The starting design is an 82-residue helical minibinder set against a 2Fe-2S ferredoxin-type domain-containing protein from Pseudomonadota. All structures and binding effects here are computed; none are measured.

Target sequence: MIEIRFVLTSGEVVTVASEEGISVMEAAVRNSVPGIAAECGGCLSCGTCHAHLSAEFAGRVPPPGEMESAMLDNVIDPRPGSRLTCQVIVTPALNGAEFRIPEGGY

Starting design: QSASERRFERLFHVALKNADVDLLNELRRLVKEGKMSVPKRMRGFVKLVLKMSQDELRRFAEEQSRRIRQFERRNGVTLNPQ

Modelled complex:
Amino acid sequence: MIEIRFVLTSGEVVTVASEEGISVMEAAVRNSVPGIAAECGGCLSCGTCHAHLSAEFAGRVPPPGEMESAMLDNVIDPRPGSRLTCQVIVTPALNGAEFRIPEGGY
Amino acid sequence: QSASERRFERLFHVALKNADVDLLNELRRLVKEGKMSVPKRMRGFVKLVLKMSQDELRRFAEEQSRRIRQFERRNGVTLNPQ
């Protein structure tokens, strides 16, 4: 199991244990993490899975593709580490990773 | 978000979920003709999708449909029920 931490807007940290091979979005939704939704099911058309990946882990995942980047241009509360978590696959390289929930989200 | 934008968003998602390339091509035509409006947050993404070749569009739509349906199966939900 891979440990992933979600930092809520309250400052509370929700730690989930995830299997690898699913998206970070799916891990969050399965564990009822506030502030991450899956309205489109991971097809890139809604942006409700937006979260901020900590800089420490940025090099451990593929960078955003062209389509993810196009959606990220219009997310609420964009940051340098912004990702659509439906596009970020849980791997052992993400063990201990921290995703911050954006302010003013969906 | 206008009624036209909400309609586009709903139909676009339905088209991806069902891998409905004919509907995607119709949406492309309507947007080009100024008869439907794309929500601002989707404009960059939709622009990329709607300029794909027919082969690229088919493969993309099939991949998105598979992802949506797999998510639904794994989580026991139905996304964007009509």
């Amino acid at each position: 199991m891979i440990e992933i931490r979600f930092v809520l807007t309250s400052g509370e940290v929700v730690t989930v244990a995830s299997e690898e091979g699913i998206s970070v979005m799916e891990a969050a939704v399965r564990n009822s993490v506030p502030g991450i939704a899956a309205e489109c099911g991971g097809c890139l058309s809604c942006g409700t899975c937006h979260a901020h990946l900590s800089a420490e882990f940025a090099g451990r995942v593929p960078p955003p593709g062209e389509m993810e980047s196009a959606m990220l241009d219009n997310v609420i509360d964009p940051r340098p580490g912004s990702r659509l978590t439906c596009q970020v696959i849980v791997t052992p390289a993400l063990n201990g990773a921290e995703f911050r929930i954006p302010e003013g989200g969906y | 978000q206008s009624a036209s934008e909400r309609r586009f968003e709903r139909l676009f998602h339905v088209a991806l979920k069902n891998a409905d390339v004919d509907l995607l091509n119709e949406l492309r035509r309507l947007v080009k003709e100024g008869k439907m409006s794309v929500p601002k947050r989707m404009r960059g993404f939709v622009k990329l999708v709607l300029k794909m070749s027919q082969d690229e569009l088919r493969r993309f739509a099939e991949e998105q449909s598979r992802r949506i349906r797999q998510f639904e199966r794994r989580n026991g939900v139905t996304l964007n029920p009509q």

The binder's first helix lies along a cysteine-rich target loop running from Ala38 to Cys46. From its third helix, Phe45 and Leu48 reach a patch around target Met67. Its fourth helix covers target Cys43 and continues toward target Glu26.

The predicted effect of the first swap, Arg41Ile, is neutral. This binder loop position trades a hydrogen bond to the backbone of target Cys46 for packing against target Asn74, apparently an even exchange. The starting sequence remains the working design.

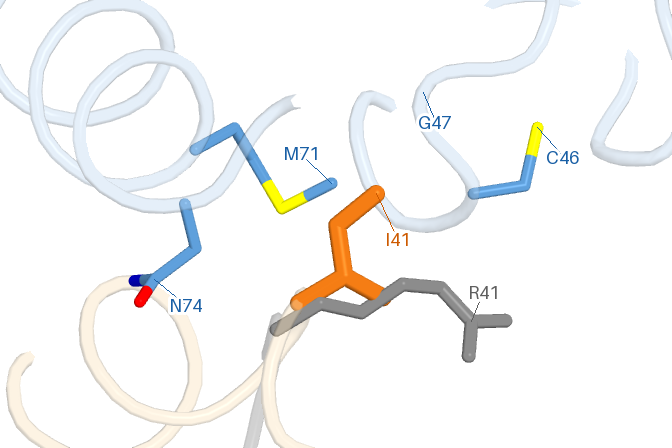
Arg41Ile near target Cys46 and Asn74, with the old side chain gray, the new one orange and target residues blue. In every panel, a dashed line is a polar contact in that particular model; some don't hold up in repeat predictions, and the text doesn't count them.

If we introduce Phe12Ile, Leu48Phe and Phe71Val, we see steady predicted binding. Ile12 only grazes target Ser45, and Val71 keeps target Glu26 while losing Met25, Ala38 and Gly41. The larger Phe48 adds target Ala70, which may compensate. The swaps are not kept.

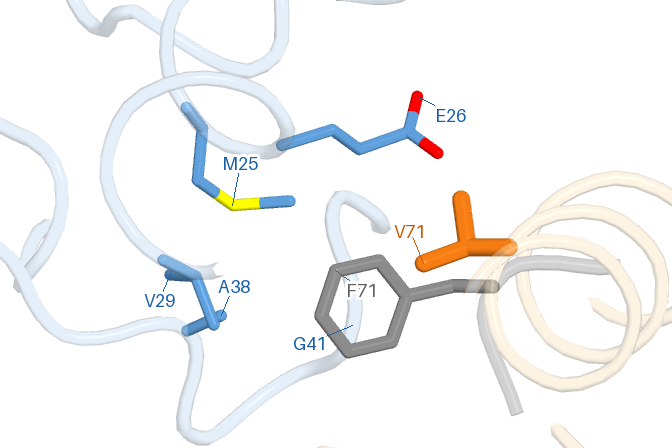
Phe71Val beside target Met25, Glu26, Ala38 and Gly41.

Swapped into the working design, Arg41Lys and Phe71Met impair predicted binding. The candidate cannot be placed reliably on the target, so there are no new contacts to explain the loss or assign it to either swap.

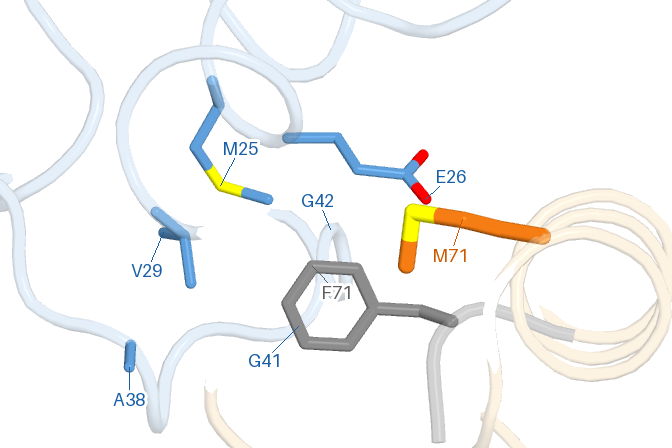
Phe71Met with target Met25, Glu26, Val29 and Ala38.

Next is Asn75Arg. Computed verdict: loss. In the binder's fourth helix, Asn75 hydrogen-bonds to target Glu26. Arginine could in principle pair with that acid, but the modelled complex is too uncertain to show what it does.

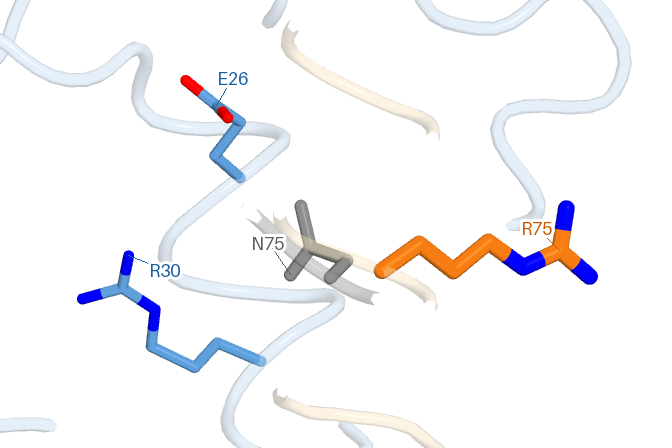
Asn75Arg near target Glu26 and Arg30.

Together, Glu9Tyr, His13Tyr and Gln64Met are predicted to leave the binder holding the target far more tightly. Position 9, previously without a stable contact, now rests on target Ser45. Tyr13 retains histidine's packing on target Cys40, adds a hydrogen bond to its backbone and reaches Cys43. Met64 meets target Cys43 as glutamine did, but with a nonpolar side chain.

Better coverage of the cysteine loop plausibly outweighs the loss of binder Arg41's hydrogen bond and of Phe12 and Phe45 packing on target Ser45, though no single swap can take the credit. All three enter the working design.

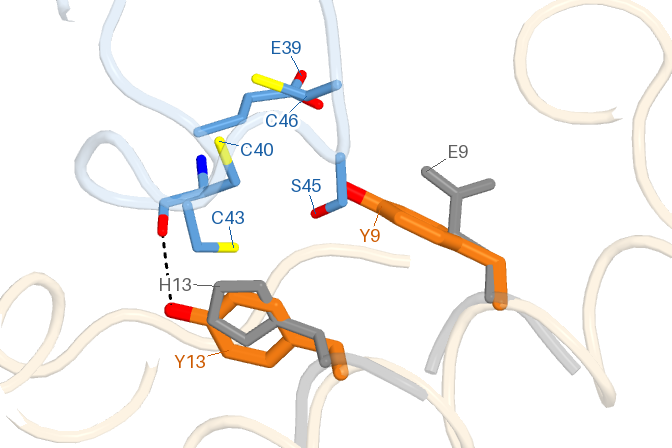
His13Tyr and Glu9Tyr along target Glu39, Cys40, Cys43 and Ser45.

On this new background, the Asn75Arg variant is expected to bind less avidly than the working design. A salt bridge replaces the hydrogen bond to target Glu26, but the arginine also lies against target Arg30, and binder Tyr13 loses its hydrogen bond. Repulsion between the positive charges may cost more than the salt bridge returns.

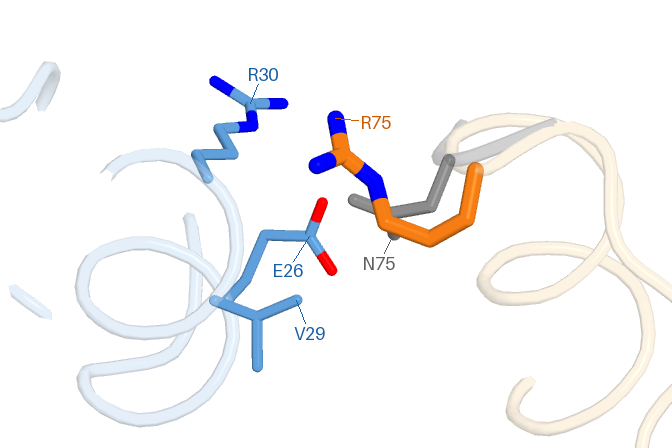
Asn75Arg with target Glu26, Val29 and Arg30.

The modelled effect of Tyr9Ser, Tyr13His and Gly44Ser is strongly detrimental. Ser9 loses hold of target Ser45, and His13 keeps only the packing on target Cys40. Ser44, in the third helix, gains a hydrogen bond to target Asp73 without rescuing the candidate. Since Met64 is still present, this suggests that one or both tyrosines matter in their own right.

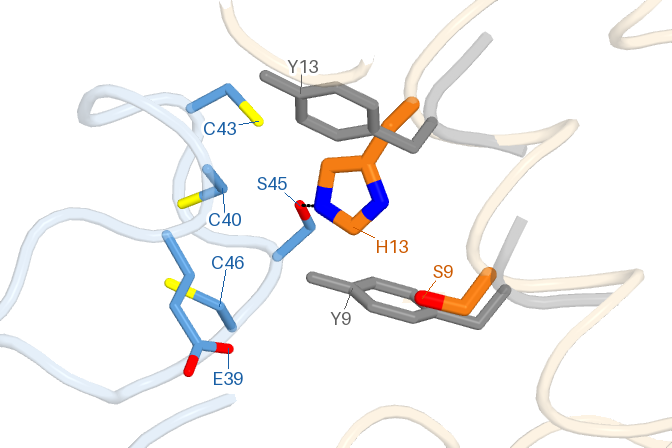
Tyr13His and Tyr9Ser beside target Cys40, Cys43 and Ser45.

If we introduce Arg74Phe, Asn75Pro and Pro81His, we see much looser predicted binding. Both the salt bridge and the hydrogen bond to target Glu26 disappear, leaving Phe74 against target Arg30, while His81 gives up proline's contact with target Glu39. Proline at 75 may also distort the helix, as it lacks a backbone amide hydrogen. Farther away, binder Tyr13 loses its hydrogen bond and its contact with target Cys43.

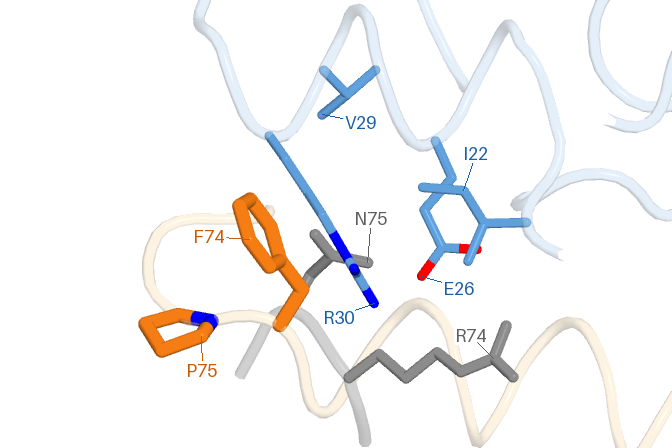
Arg74Phe and Asn75Pro near target Ile22, Glu26 and Arg30.

Swapped into the working design, Tyr9Arg, Phe45Val and Met64Gln sharply impair computed binding. Arg9 exchanges packing on target Ser45 for a salt bridge with Glu39. The smaller Val45 no longer reaches target Leu44, and Gln64 returns a polar amide to target Cys43. The new charge pair seems a poor substitute for nonpolar coverage, although the swaps cannot be separated.

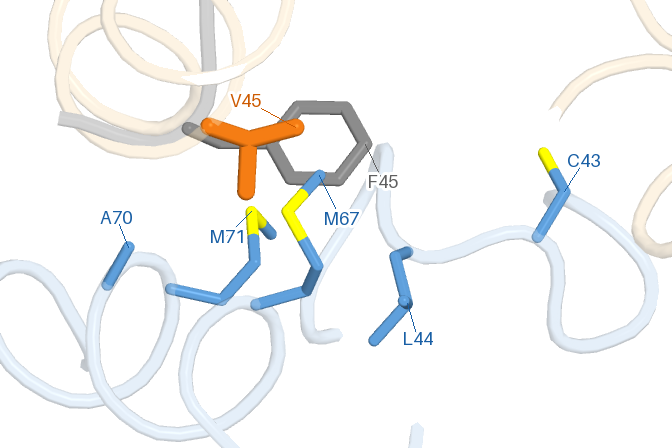
Phe45Val among target Leu44, Met67 and Met71.

Next come Met42Val and Met64Ile. Predicted verdict: a large loss. In the binder loop, Val42 settles against target Ser45 and Met71, which methionine only brushed, and Ile64 still touches target Cys43. Binder Tyr9 and Arg41 even gain polar interactions. The contacts do not explain this result.

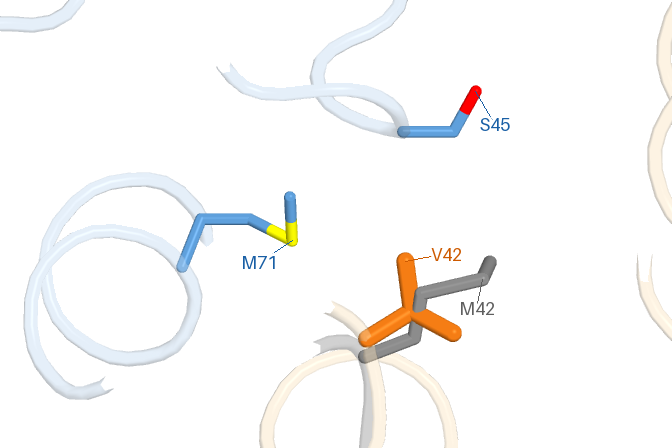
Met42Val beside target Ser45 and Met71.

By prediction, Met64Lys leaves the binder holding the target less tightly. Lysine still lies against target Cys43, but binder Tyr13 loses its hydrogen bond to target Cys40, and new hydrogen bonds elsewhere do not make up the loss. An uncharged, flexible chain may suit this spot best, which also fits the candidates carrying glutamine or branched isoleucine.

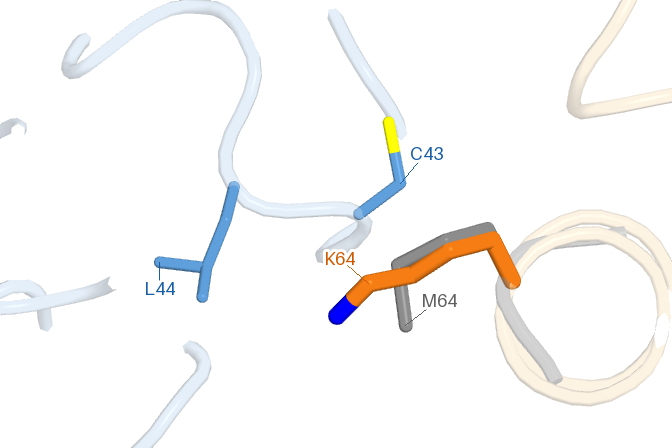
Met64Lys next to target Cys43 and Leu44.

The Tyr13Trp variant is expected to bind more avidly than the working design. Tryptophan, whose ring nitrogen is a donor, preserves the hydrogen bond to the target Cys40 backbone and the packing there, though it leaves Cys43. Meanwhile binder Tyr9 hydrogen-bonds to target Glu39, and binder Arg41 regains the target Cys46 backbone. The benefit may come partly from how these neighbors settle. Trp13 is carried forward.

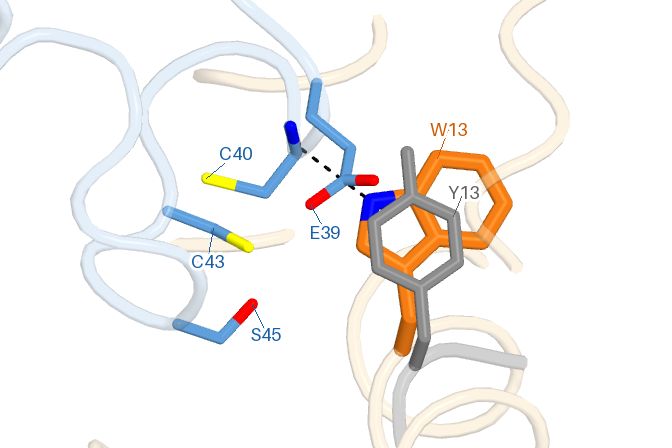
Tyr13Trp with target Glu39, Cys40 and Cys43.

The computed effect of Phe45Ala with Leu79Ile is neutral. Ala45 keeps target Met71 but loses Leu44, Ser45 and Met67, while binder position 79 skims the cysteine loop with either side chain. The contacts leave it unclear why removing the ring costs so little. Neither swap is kept.

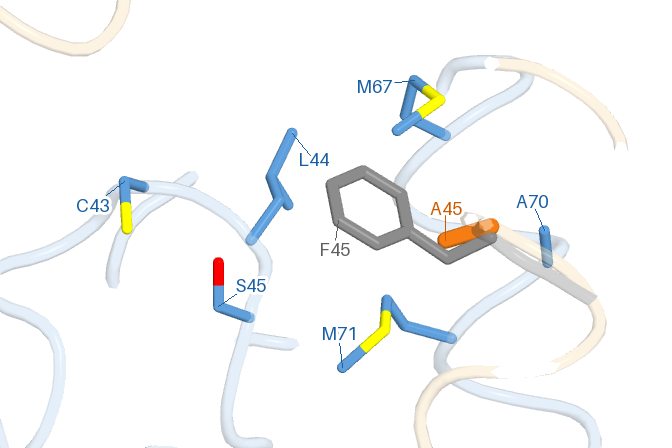
Phe45Ala among target Leu44, Ser45, Met67 and Met71.

If we introduce Gly44Asp and Phe45Tyr, we see tighter predicted binding. Tyr45 preserves phenylalanine's packing and adds a hydrogen bond to the backbone of target Cys43. Asp44 rests on target Ala70 and hydrogen-bonds to Asn74, despite the like charge of nearby target Asp73. Binder Arg41 also gains a salt bridge with target Glu39. Either swap could drive the gain, and both join the working design.

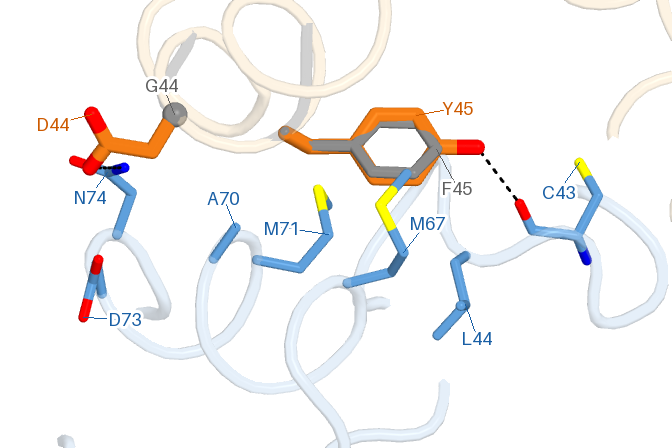
Phe45Tyr and Gly44Asp near target Cys43, Ala70, Asp73 and Asn74.

Swapped alone into the working design, Tyr9Arg impairs predicted binding. Tyrosine's hydrogen bond to target Glu39 and its packing on Glu39 and Cys46 give way to a salt bridge with that same acid. Binder Arg41 loses its own bridge there, so the arginines may be competing for one partner.

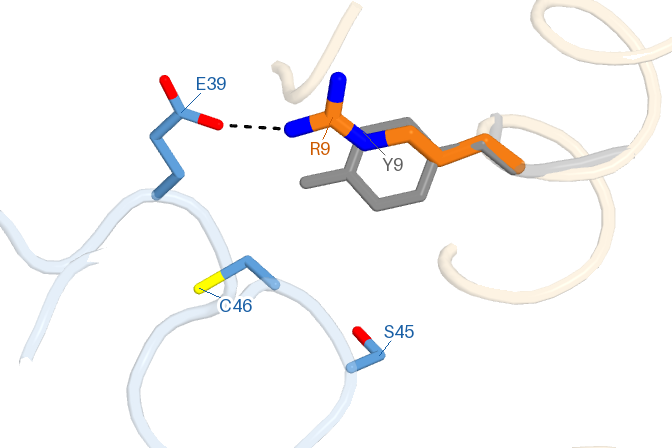
Tyr9Arg beside target Glu39, Ser45 and Cys46.

Next come Arg41Ile and Tyr45Ile. Computed verdict: neutral. Ile41 exchanges polar links to target Glu39 and Cys46 for packing on target Gly47, Met71, Asn74 and Val75. Ile45 loses the hydrogen bond to target Cys43 but still covers Leu44, Met67 and Met71. Added packing may balance the lost polar bonds, and the working design stands.

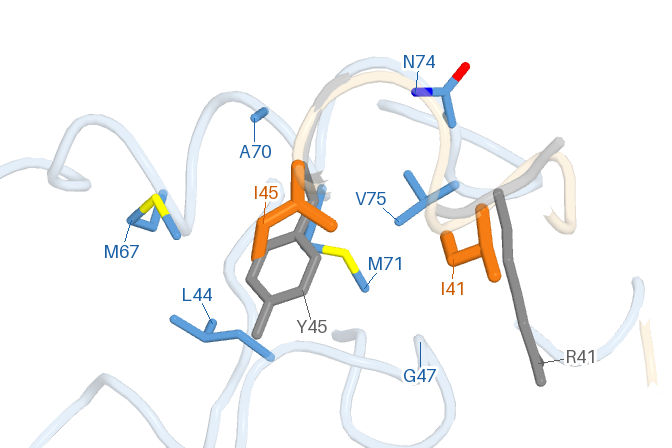
Arg41Ile and Tyr45Ile with target Leu44, Gly47, Met71 and Asn74.

The best design overall carries Glu9Tyr, His13Trp, Gly44Asp, Phe45Tyr and Gln64Met. It is predicted to bind far better than the start, with a confidently modelled interface.

Final design: QSASERRFYRLFWVALKNADVDLLNELRRLVKEGKMSVPKRMRDYVKLVLKMSQDELRRFAEEMSRRIRQFERRNGVTLNPQ

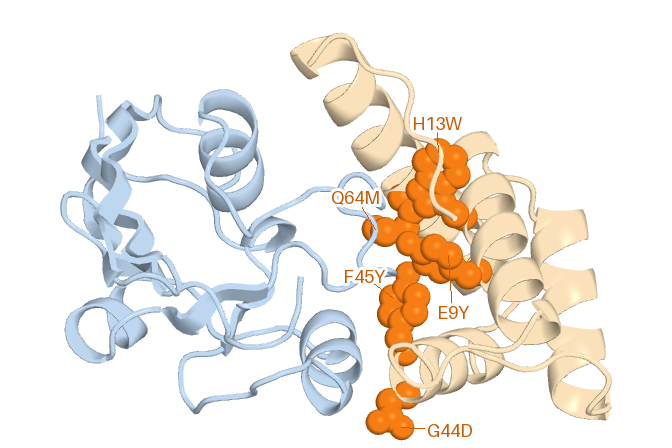
The whole final complex, with the target pale blue, the binder pale orange and side chains that differ from the start as orange spheres.

The predictions favor a binder that covers the target's cysteine loop with large side chains and hydrogen-bonds to its backbone. The clearest preferences are tyrosine at binder position 9 beside target Glu39, tryptophan at 13 on target Cys40, and methionine at 64 on target Cys43. Binder Asp44 and Tyr45 help as a pair, although positions 41 and 45 tolerate nonpolar alternatives. Near target Glu26, the predictions favor keeping binder Arg74 and the neutral Asn75. They disfavor positive charge at binder positions 9, 64 and 75, even where a salt bridge forms, as well as combinations that shrink the aromatics at 9 and 13, branch the side chains at 42 and 64, or remove the polar contacts to target Glu26.